The target is a type II toxin-antitoxin system VapC family toxin from Nocardioides sp.

Target sequence: MIHVDTHVLVWLYEGKPERLGDGARDLLDSEQLTASPMAALELTWLKESGRINPEPTEILAWLTRELGLTVDATPFAAVAAEAATETFAFTRDPFDRLIAANARAAGVRLLTKDRRLRNQLDFAIWPD

Starting nanobody, numbered sequentially along the chain: EVQLVESGGGLVQAGGSLRLSCVASGISIAGAKMAWYRQPPGNERDWVATIGIGDTEYADSVKGRFTVSRDNAKNTLYLQMNSLEPEDTATYYCWDDFSEIWGQGTLVTVSS

A model of the two together, with the target as the first chain:
Amino acid sequence: MIHVDTHVLVWLYEGKPERLGDGARDLLDSEQLTASPMAALELTWLKESGRINPEPTEILAWLTRELGLTVDATPFAAVAAEAATETFAFTRDPFDRLIAANARAAGVRLLTKDRRLRNQLDFAIWPD
Amino acid sequence: EVQLVESGGGLVQAGGSLRLSCVASGISIAGAKMAWYRQPPGNERDWVATIGIGDTEYADSVKGRFTVSRDNAKNTLYLQMNSLEPEDTATYYCWDDFSEIWGQGTLVTVSS
Repeated sequence: MIHVDTHVLVWLYEGKPERLGDGARDLLDSEQLTASPMAALELTWLKESGRINPEPTEILAWLTRELGLTVDATPFAAVAAEAATETFAFTRDPFDRLIAANARAAGVRLLTKDRRLRNQLDFAIWPD
Repeated sequence: EVQLVESGGGLVQAGGSLRLSCVASGISIAGAKMAWYRQPPGNERDWVATIGIGDTEYADSVKGRFTVSRDNAKNTLYLQMNSLEPEDTATYYCWDDFSEIWGQGTLVTVSS
């Protein structure tokens, strides 16, 4: 099982394999894909701010059907408590912080290109 | 149509100050991860600063001298540049992280 961030959700939906590199594609092919509910909320924010055209529900429904995506069920209180720890004090971005904390609370890795997340968190990865 | 339009560039003496503007249309900048980059003459684009929700980051070469901010009502991103040096001479670009859209750039020339 691996969590993916919001960028990865959109890249998978858009069919942009050039964004993923070989290592990330191998990992996505071998692992059960999961996303934080906060990544689902971020899709709505991206739609509202004009940055994506498809409806977030269409993106998630397609990823569920075609790639077996699940949305993480860790209780939100546990995710929020994890996000409040010193581990995530390097960022105030609520999407990044809660998405990363959700992966930590679930005990899994996070697939993300975000350099700050990867530099600060050993479970945040982008395999070559 | 999404556009980013930079302005406020010009000629300034070393030690001077300048404020750049980036007006966005077609997207909202409120809470968005956006950045300033610069391209010195004959060189590649270098990262300058990033602004996100409650976060800012700066390249080491500009820390303490440059400040990124935004005015959500005007849908405008700013770069306040103080204590300018000749090596700050570059074309400055506004960039939206998610959409990966660039502005056209605004030229800043710092004379000694």

All structures and binding outcomes here are computed predictions, with no measured affinities behind them.

The first variant put tryptophan in place of the binder's Ala32 and threonine in place of Phe98. Ala32 had grazed the target's Trp45 and Arg51, while Phe98 rested against its His7, Leu46 and Arg51. With these mutations, predicted affinity fell sharply, and the starting design remained the incumbent. No reliable binding pose emerged, perhaps because of crowding at position 32, lost hydrophobic packing at 98, or both.

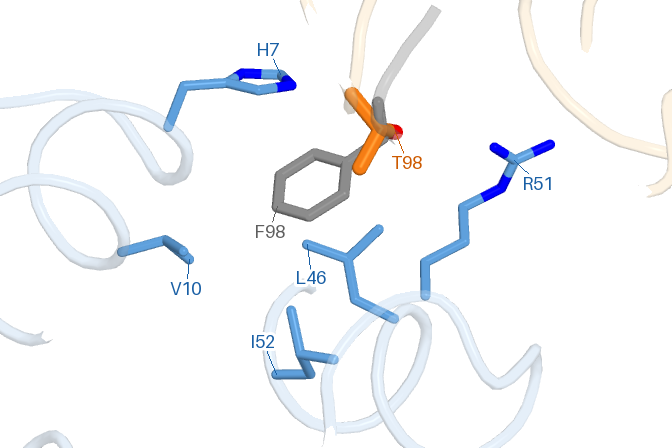
Threonine (orange, new) in place of Phe98 (gray, old), with target residues including His7, Leu46 and Arg51 in blue. Here and below, any dashes link polar atoms that lie close in one sampled model; the discussion ignores those that don't recur across predictions.

Next came arginine in place of Lys33, which formed salt bridges with the target's Asp96 and Asp114, and threonine in place of Gly54, which skimmed its Arg92. The pair rendered the binder neither more nor less potent in the prediction, and was dropped. Arg33 paired with target Asp93 and Asp96, and Thr54 hydrogen-bonded to the Arg92 backbone. However, binder Asp55 lost its links to target Thr91 and Arg116, so gains and losses may have cancelled.

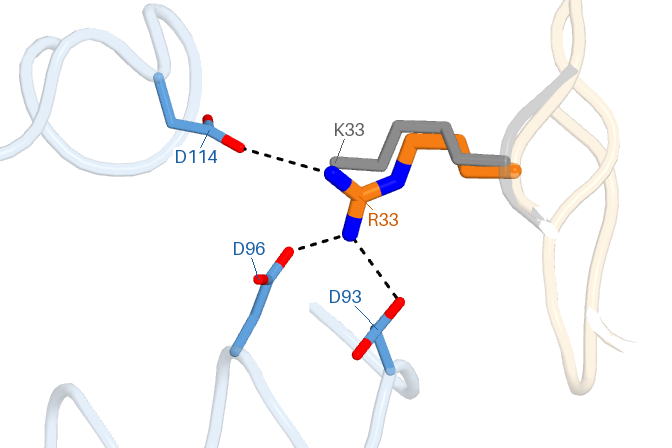
Arginine in place of Lys33, with target Asp93, Asp96 and Asp114.

Valine in place of Ile29, asparagine in place of the binder's Asp96 and leucine in place of Phe98 altered three neighbors of target Arg51. The old residues had offered it a light touch, a salt bridge and a packing surface, respectively. In this binder, the mutations greatly reduced modelled binding. No dependable pose was found, and the loss of the charge facing Arg51 was one plausible cause.

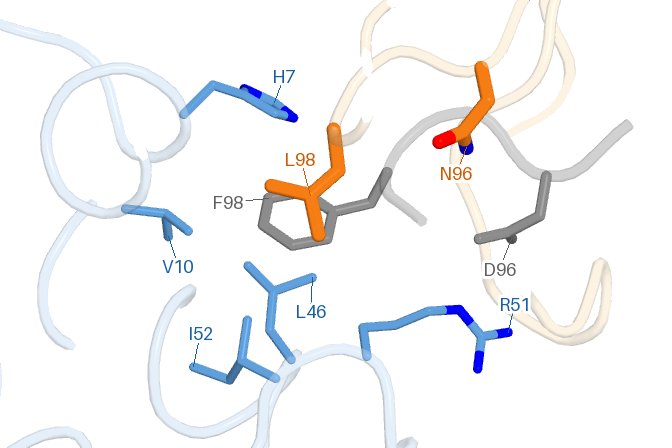
Leucine and asparagine in place of binder Phe98 and Asp96, with target His7, Leu46 and Arg51.

Another variant carried leucine in place of Ala30, tryptophan in place of Glu57 and glutamate in place of binder Asp96. The first two had brushed the target's Trp45 and Arg116, and the third paired with its Arg51. Once these were made, the binder was expected to grip about as tightly as the incumbent, which stayed. Trp57 leaned on Arg116 and Glu96 kept the salt bridge, suggesting that either acid could serve there.

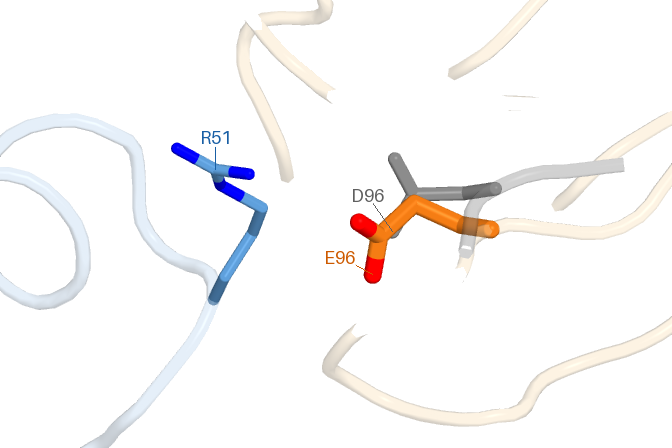
Glutamate in place of binder Asp96, with target Arg51.

Serine in place of Gly31 was combined with methionine in place of Ile53 and glycine in place of binder Asp96, the partner of target Arg51. Gly31 had grazed the target's Trp45, and Ile53 lay against its Pro94 and Phe95. With this combination, affinity was predicted to decrease steeply. No credible complex formed, and although three things changed, removing the acid at 96 was again a suspect.

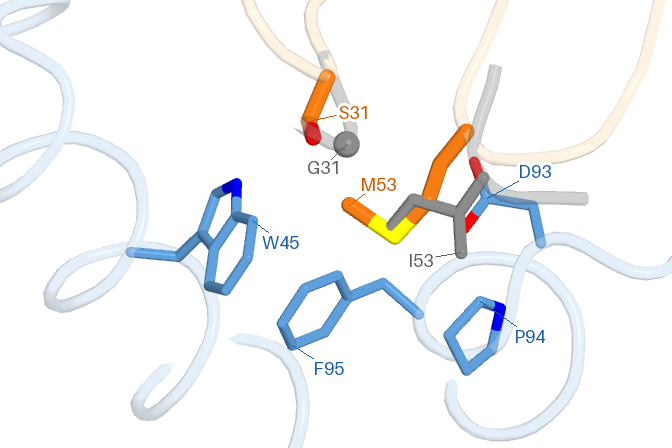
Methionine and serine in place of Ile53 and Gly31, with target Trp45, Pro94 and Phe95.

The binder's CDR2 loop then received phenylalanine in place of Ile53, tyrosine in place of Asp55 and aspartate in place of Glu57. Ile53 had covered target Pro94 and Phe95, and Asp55 had bonded to target Thr91, Arg92 and Arg116, the last of which Glu57 scarcely reached. These mutations made the binder more potent in the prediction, and it became the incumbent.

The pose shifted. Phe53 met target Trp45, while Tyr55 lay along target Arg92 to Pro94 and hydrogen-bonded to Asp93. Asp57 took over the bonds to Arg92 and Arg116, which probably let the loop gain aromatic packing without giving up its acidic anchor.

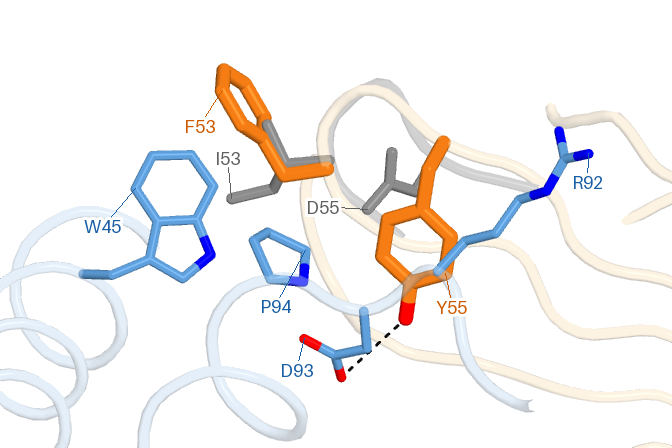
Tyrosine and phenylalanine in place of Asp55 and Ile53, with the old binder laid onto the new pose beside target Trp45, Arg92, Asp93 and Pro94.

Aspartate in place of Ala30 and glutamate in place of Ser99 changed residues that only brushed the target's Ser49 and Arg19. In this binder, they boosted predicted binding, and both were carried forward. The new side chains also made only glancing contact, so the contacts did not explain the gain. Longer-range attraction to target Arg19 and Arg51 may have contributed.

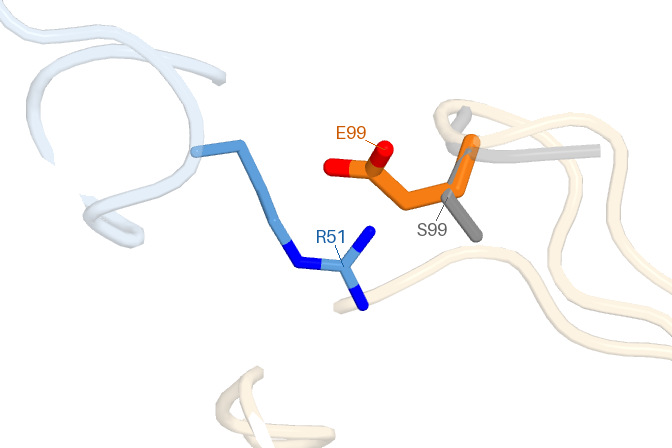
Glutamate in place of Ser99, with target Arg51.

Threonine went in place of Ser28, whose backbone bonded to target Arg51, and serine in place of Tyr55, which spanned target Arg92 to Pro94. After these mutations, the binder was expected to hold the target more loosely than the incumbent did. Thr28 kept the backbone bond, but Ser55 touched only Arg92, and binder Lys33 lost a salt bridge to Asp93. Thinner contact with that target loop was a possible cause.

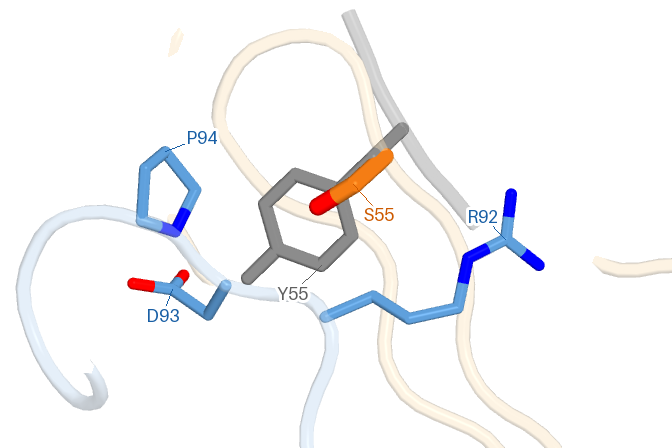
Serine in place of Tyr55, with target Arg92, Asp93 and Pro94.

Valine in place of Ile29 and leucine in place of Phe98 were then tried as a pair. Ile29 had skimmed target Arg51, and Phe98 now nestled among the target's Val10, Leu46, Arg51 and Ile52. With both changes, computed affinity decreased. Leu98 kept most of that packing but missed Ile52, while binder Ile27 and Ser28 let go of Arg51. The cost may therefore have come from CDR1 as much as from the leucine.

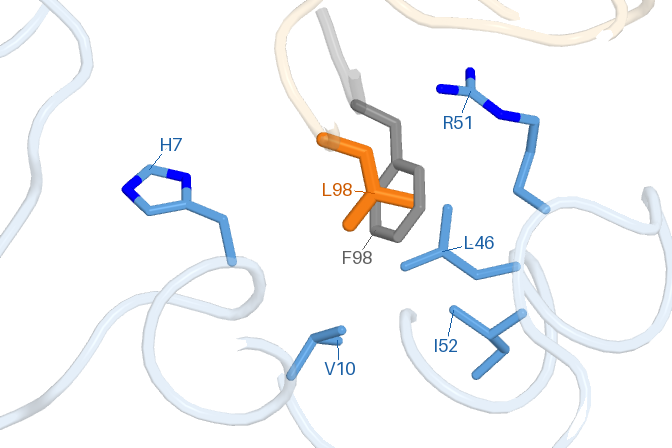
Leucine in place of Phe98, with target Val10, Leu46, Arg51 and Ile52.

The following variant had glutamate in place of both Ile27 and Thr56, and leucine in place of Asp97. Ile27 had rested on target Arg51, while the backbones of Thr56 and Asp97 bonded to target Arg92 and His7. The trio rendered the modelled binder far less potent. Glu27 gained a salt bridge to Arg51 and Leu97 removed a like charge near target Asp114, but binder Phe98 came away from Arg51 and Ile52. Disturbed packing may have outweighed the better-matched charges.

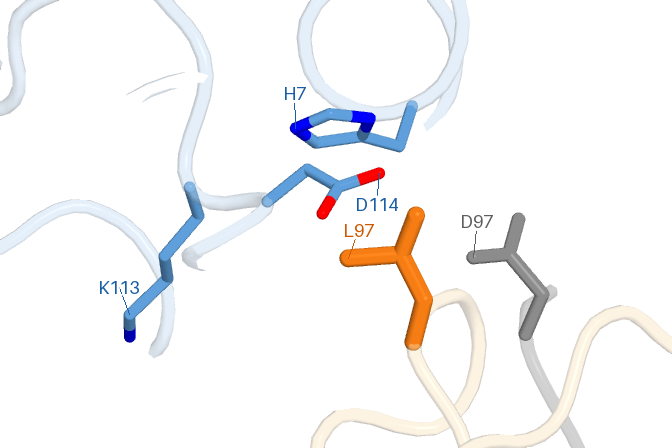
Leucine in place of Asp97, with target His7, Lys113 and Asp114.

Glycine in place of Ala32, which grazed target Arg51, came with serine in place of Tyr55 and leucine in place of Phe98. Those two rings had covered the target's Arg92 loop and Leu46 patch. Together, the mutations boosted predicted binding, giving a new incumbent.

Ser55 hydrogen-bonded to target Asp93, and Leu98 sat in the Leu46 patch with its backbone bonded to target Trp11 and Arg19. Both had appeared in losing variants, so context seemed to matter. Glycine may have let the loops settle differently, but the earlier mutations at 28 and 29 were also absent.

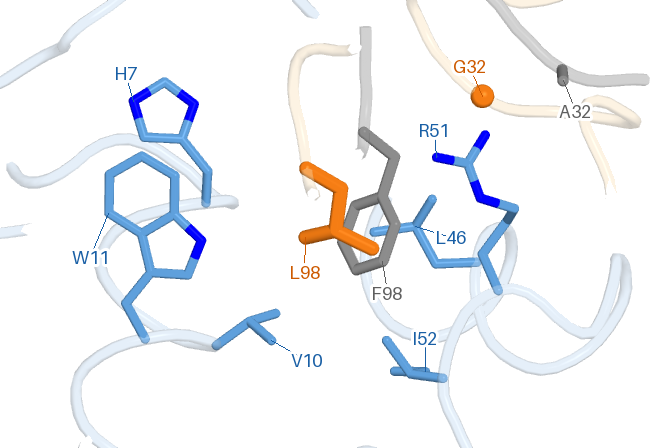
Leucine and glycine in place of Phe98 and Ala32, with target Val10, Trp11, Leu46 and Arg51.

Aspartate was put in place of Lys33, the partner of target Asp96 and Asp114, and valine in place of Thr50, which leaned on target Arg116. Once these were made, the predicted grip was far looser than the incumbent's. No convincing pose remained, most likely because an acid aimed at other acids turns attraction into repulsion, though the valine could have contributed.

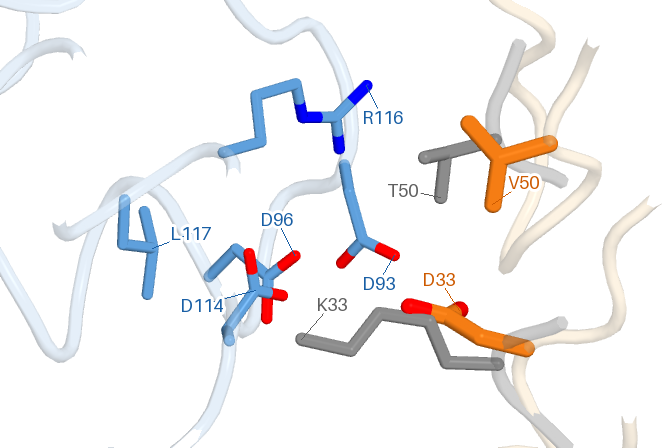
Aspartate and valine in place of Lys33 and Thr50, with target Asp96, Asp114 and Arg116.

Arginine in place of Lys33 and asparagine in place of Thr50 revisited those contacts, alongside glycine in place of Asp57, which held the target's Thr91, Arg92 and Arg116. With this set, expected affinity dropped steeply. Arg33 found salt bridges to target Glu42, Asp93 and Asp96, but Asn50 and Gly57 hardly reached Arg116, and binder Trp47 lost it too. Since arginine had been tolerated earlier, releasing Arg116 was the likelier problem.

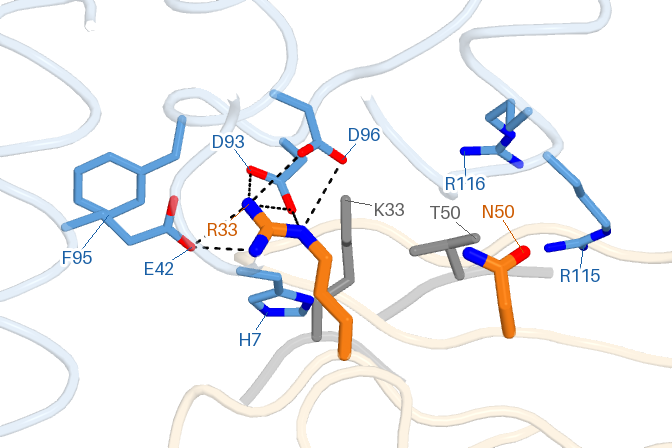
Arginine and asparagine in place of Lys33 and Thr50, with target Glu42, Asp93, Asp96 and Arg116.

Methionine in place of Asp30 and aspartate in place of Gly32 changed two residues at the fringe of target Arg51. They left the binder much less potent in the prediction, with no trustworthy pose. Such light contacts explained little, although position 32 may have had scant room for a larger side chain, as the earlier tryptophan also suggested.

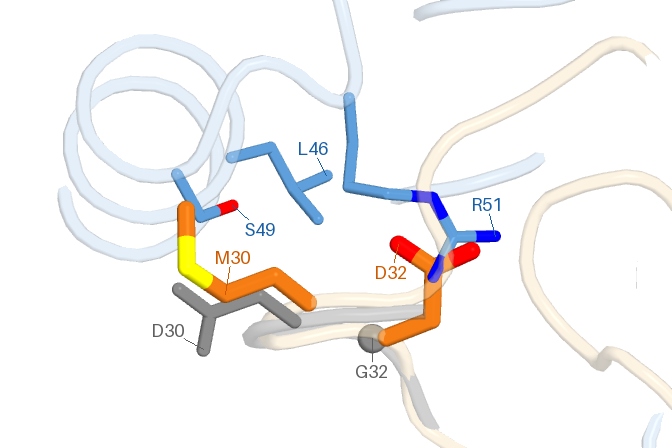
Methionine and aspartate in place of Asp30 and Gly32, laid onto the earlier design's pose beside target Leu46, Ser49 and Arg51.

Histidine in place of Phe53 was paired with aspartate in place of Glu100. Phe53 had pressed against the target's Trp45 and Phe95, and Glu100 against its Trp11 and Lys113. In this binder, the pair strengthened computed binding and was kept. Asp100 preserved the old contacts, including a salt bridge to Lys113. His53 retained the ring packing and added side-chain hydrogen bonds to target Glu42 and Asp93, so a polar ring plausibly suited this partly aromatic, partly acidic site.

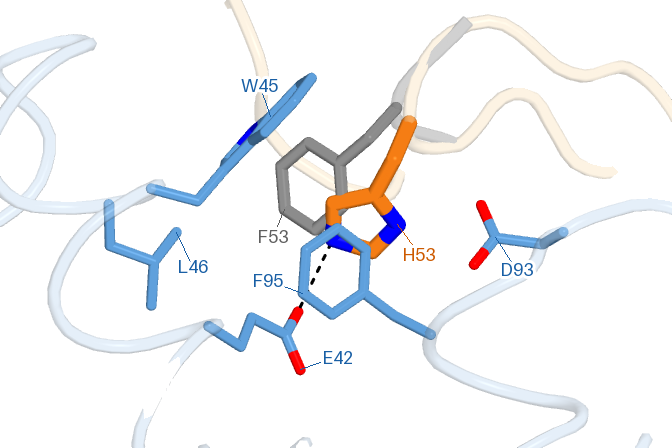
Histidine in place of Phe53, with target Glu42, Trp45, Asp93 and Phe95.

Phenylalanine then went back in place of His53, the partner of target Glu42 and Asp93, with alanine in place of Thr50, which touched target Arg116. With both made, the binder was predicted to grip more loosely than the incumbent. Phe53 still met target Trp45 and Phe95 but lacked the hydrogen bonds, and Ala50 only grazed Arg116. Either loss could have been responsible.

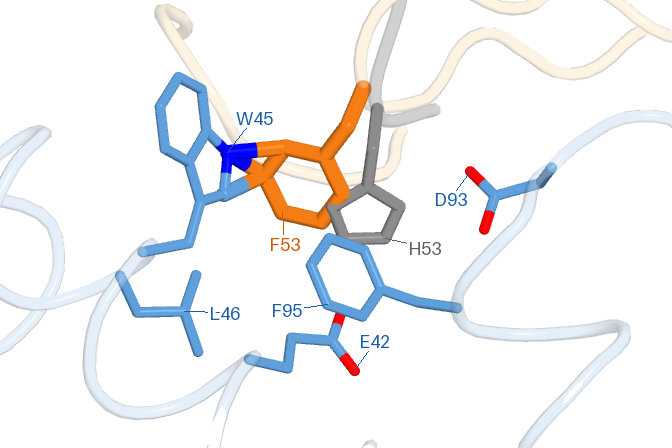
Phenylalanine in place of His53, with target Glu42, Trp45, Asp93 and Phe95.

Tyrosine was tried in place of Asp97, which hydrogen-bonded to target His7, with glutamate in place of Asp100, which met target Trp11 and Lys113. With these mutations, modelled affinity fell far below the incumbent's. Glu100 kept the same partners, but Tyr97 left His7 for target Asp114, and binder Tyr37, Trp95 and Leu98 each lost packing. Because glutamate had served in earlier incumbents, the bulky tyrosine was the likelier cause.

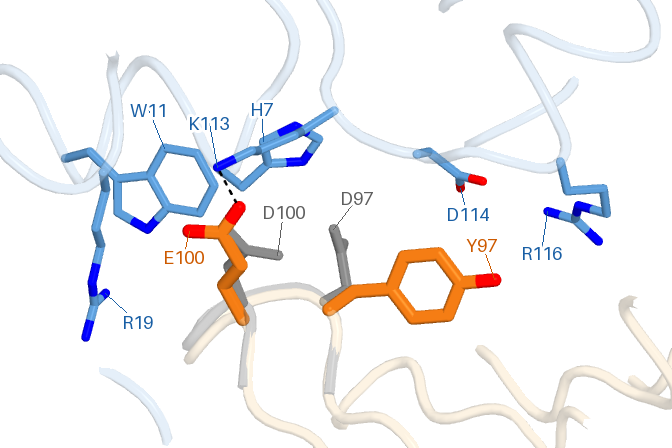
Glutamate and tyrosine in place of Asp100 and Asp97, with target His7, Trp11, Lys113 and Asp114.

The best design overall carried Asp30, Gly32, His53, Ser55, Asp57, Leu98, Glu99 and Asp100, and was predicted to bind far better than the starting nanobody.

Its sequence: EVQLVESGGGLVQAGGSLRLSCVASGISIDGGKMAWYRQPPGNERDWVATIGHGSTDYADSVKGRFTVSRDNAKNTLYLQMNSLEPEDTATYYCWDDLEDIWGQGTLVTVSS

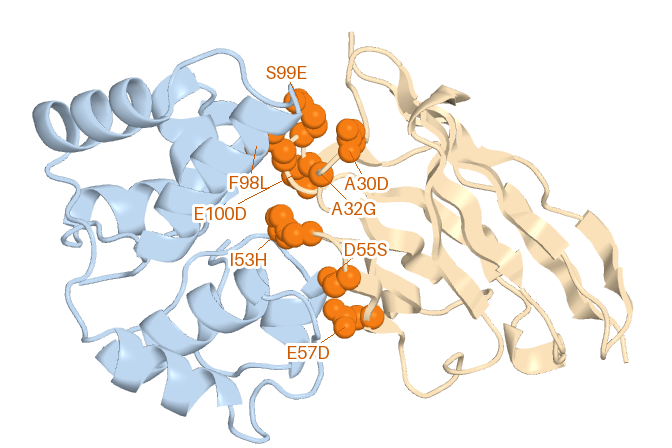
The final complex, with the target pale blue, the binder pale orange and side chains that differ from the start as orange spheres.

The predictions favored a binder that matched this target's charges patch by patch, though no mutation was tested alone. That meant a positive side chain at binder position 33, facing target Asp96 and Asp114, and acids at binder positions 57, 96, 99 and 100, facing target Arg116, Arg51, Arg19 and Lys113, respectively. They also favored histidine at 53, between the target's Trp45, Glu42 and Asp93, and a hydrogen-bonding hydroxyl at 55. Leucine or phenylalanine at 98 suited the target's Val10 and Leu46, with aspartate at 97 against its His7 and threonine at 50 against its Arg116.

The changes to avoid in the binder, on the same computed evidence, were reversing the charge at 33, removing the acid at 57 or 96, putting a bulky hydrophobic residue at 97, and growing position 32 beyond glycine or alanine.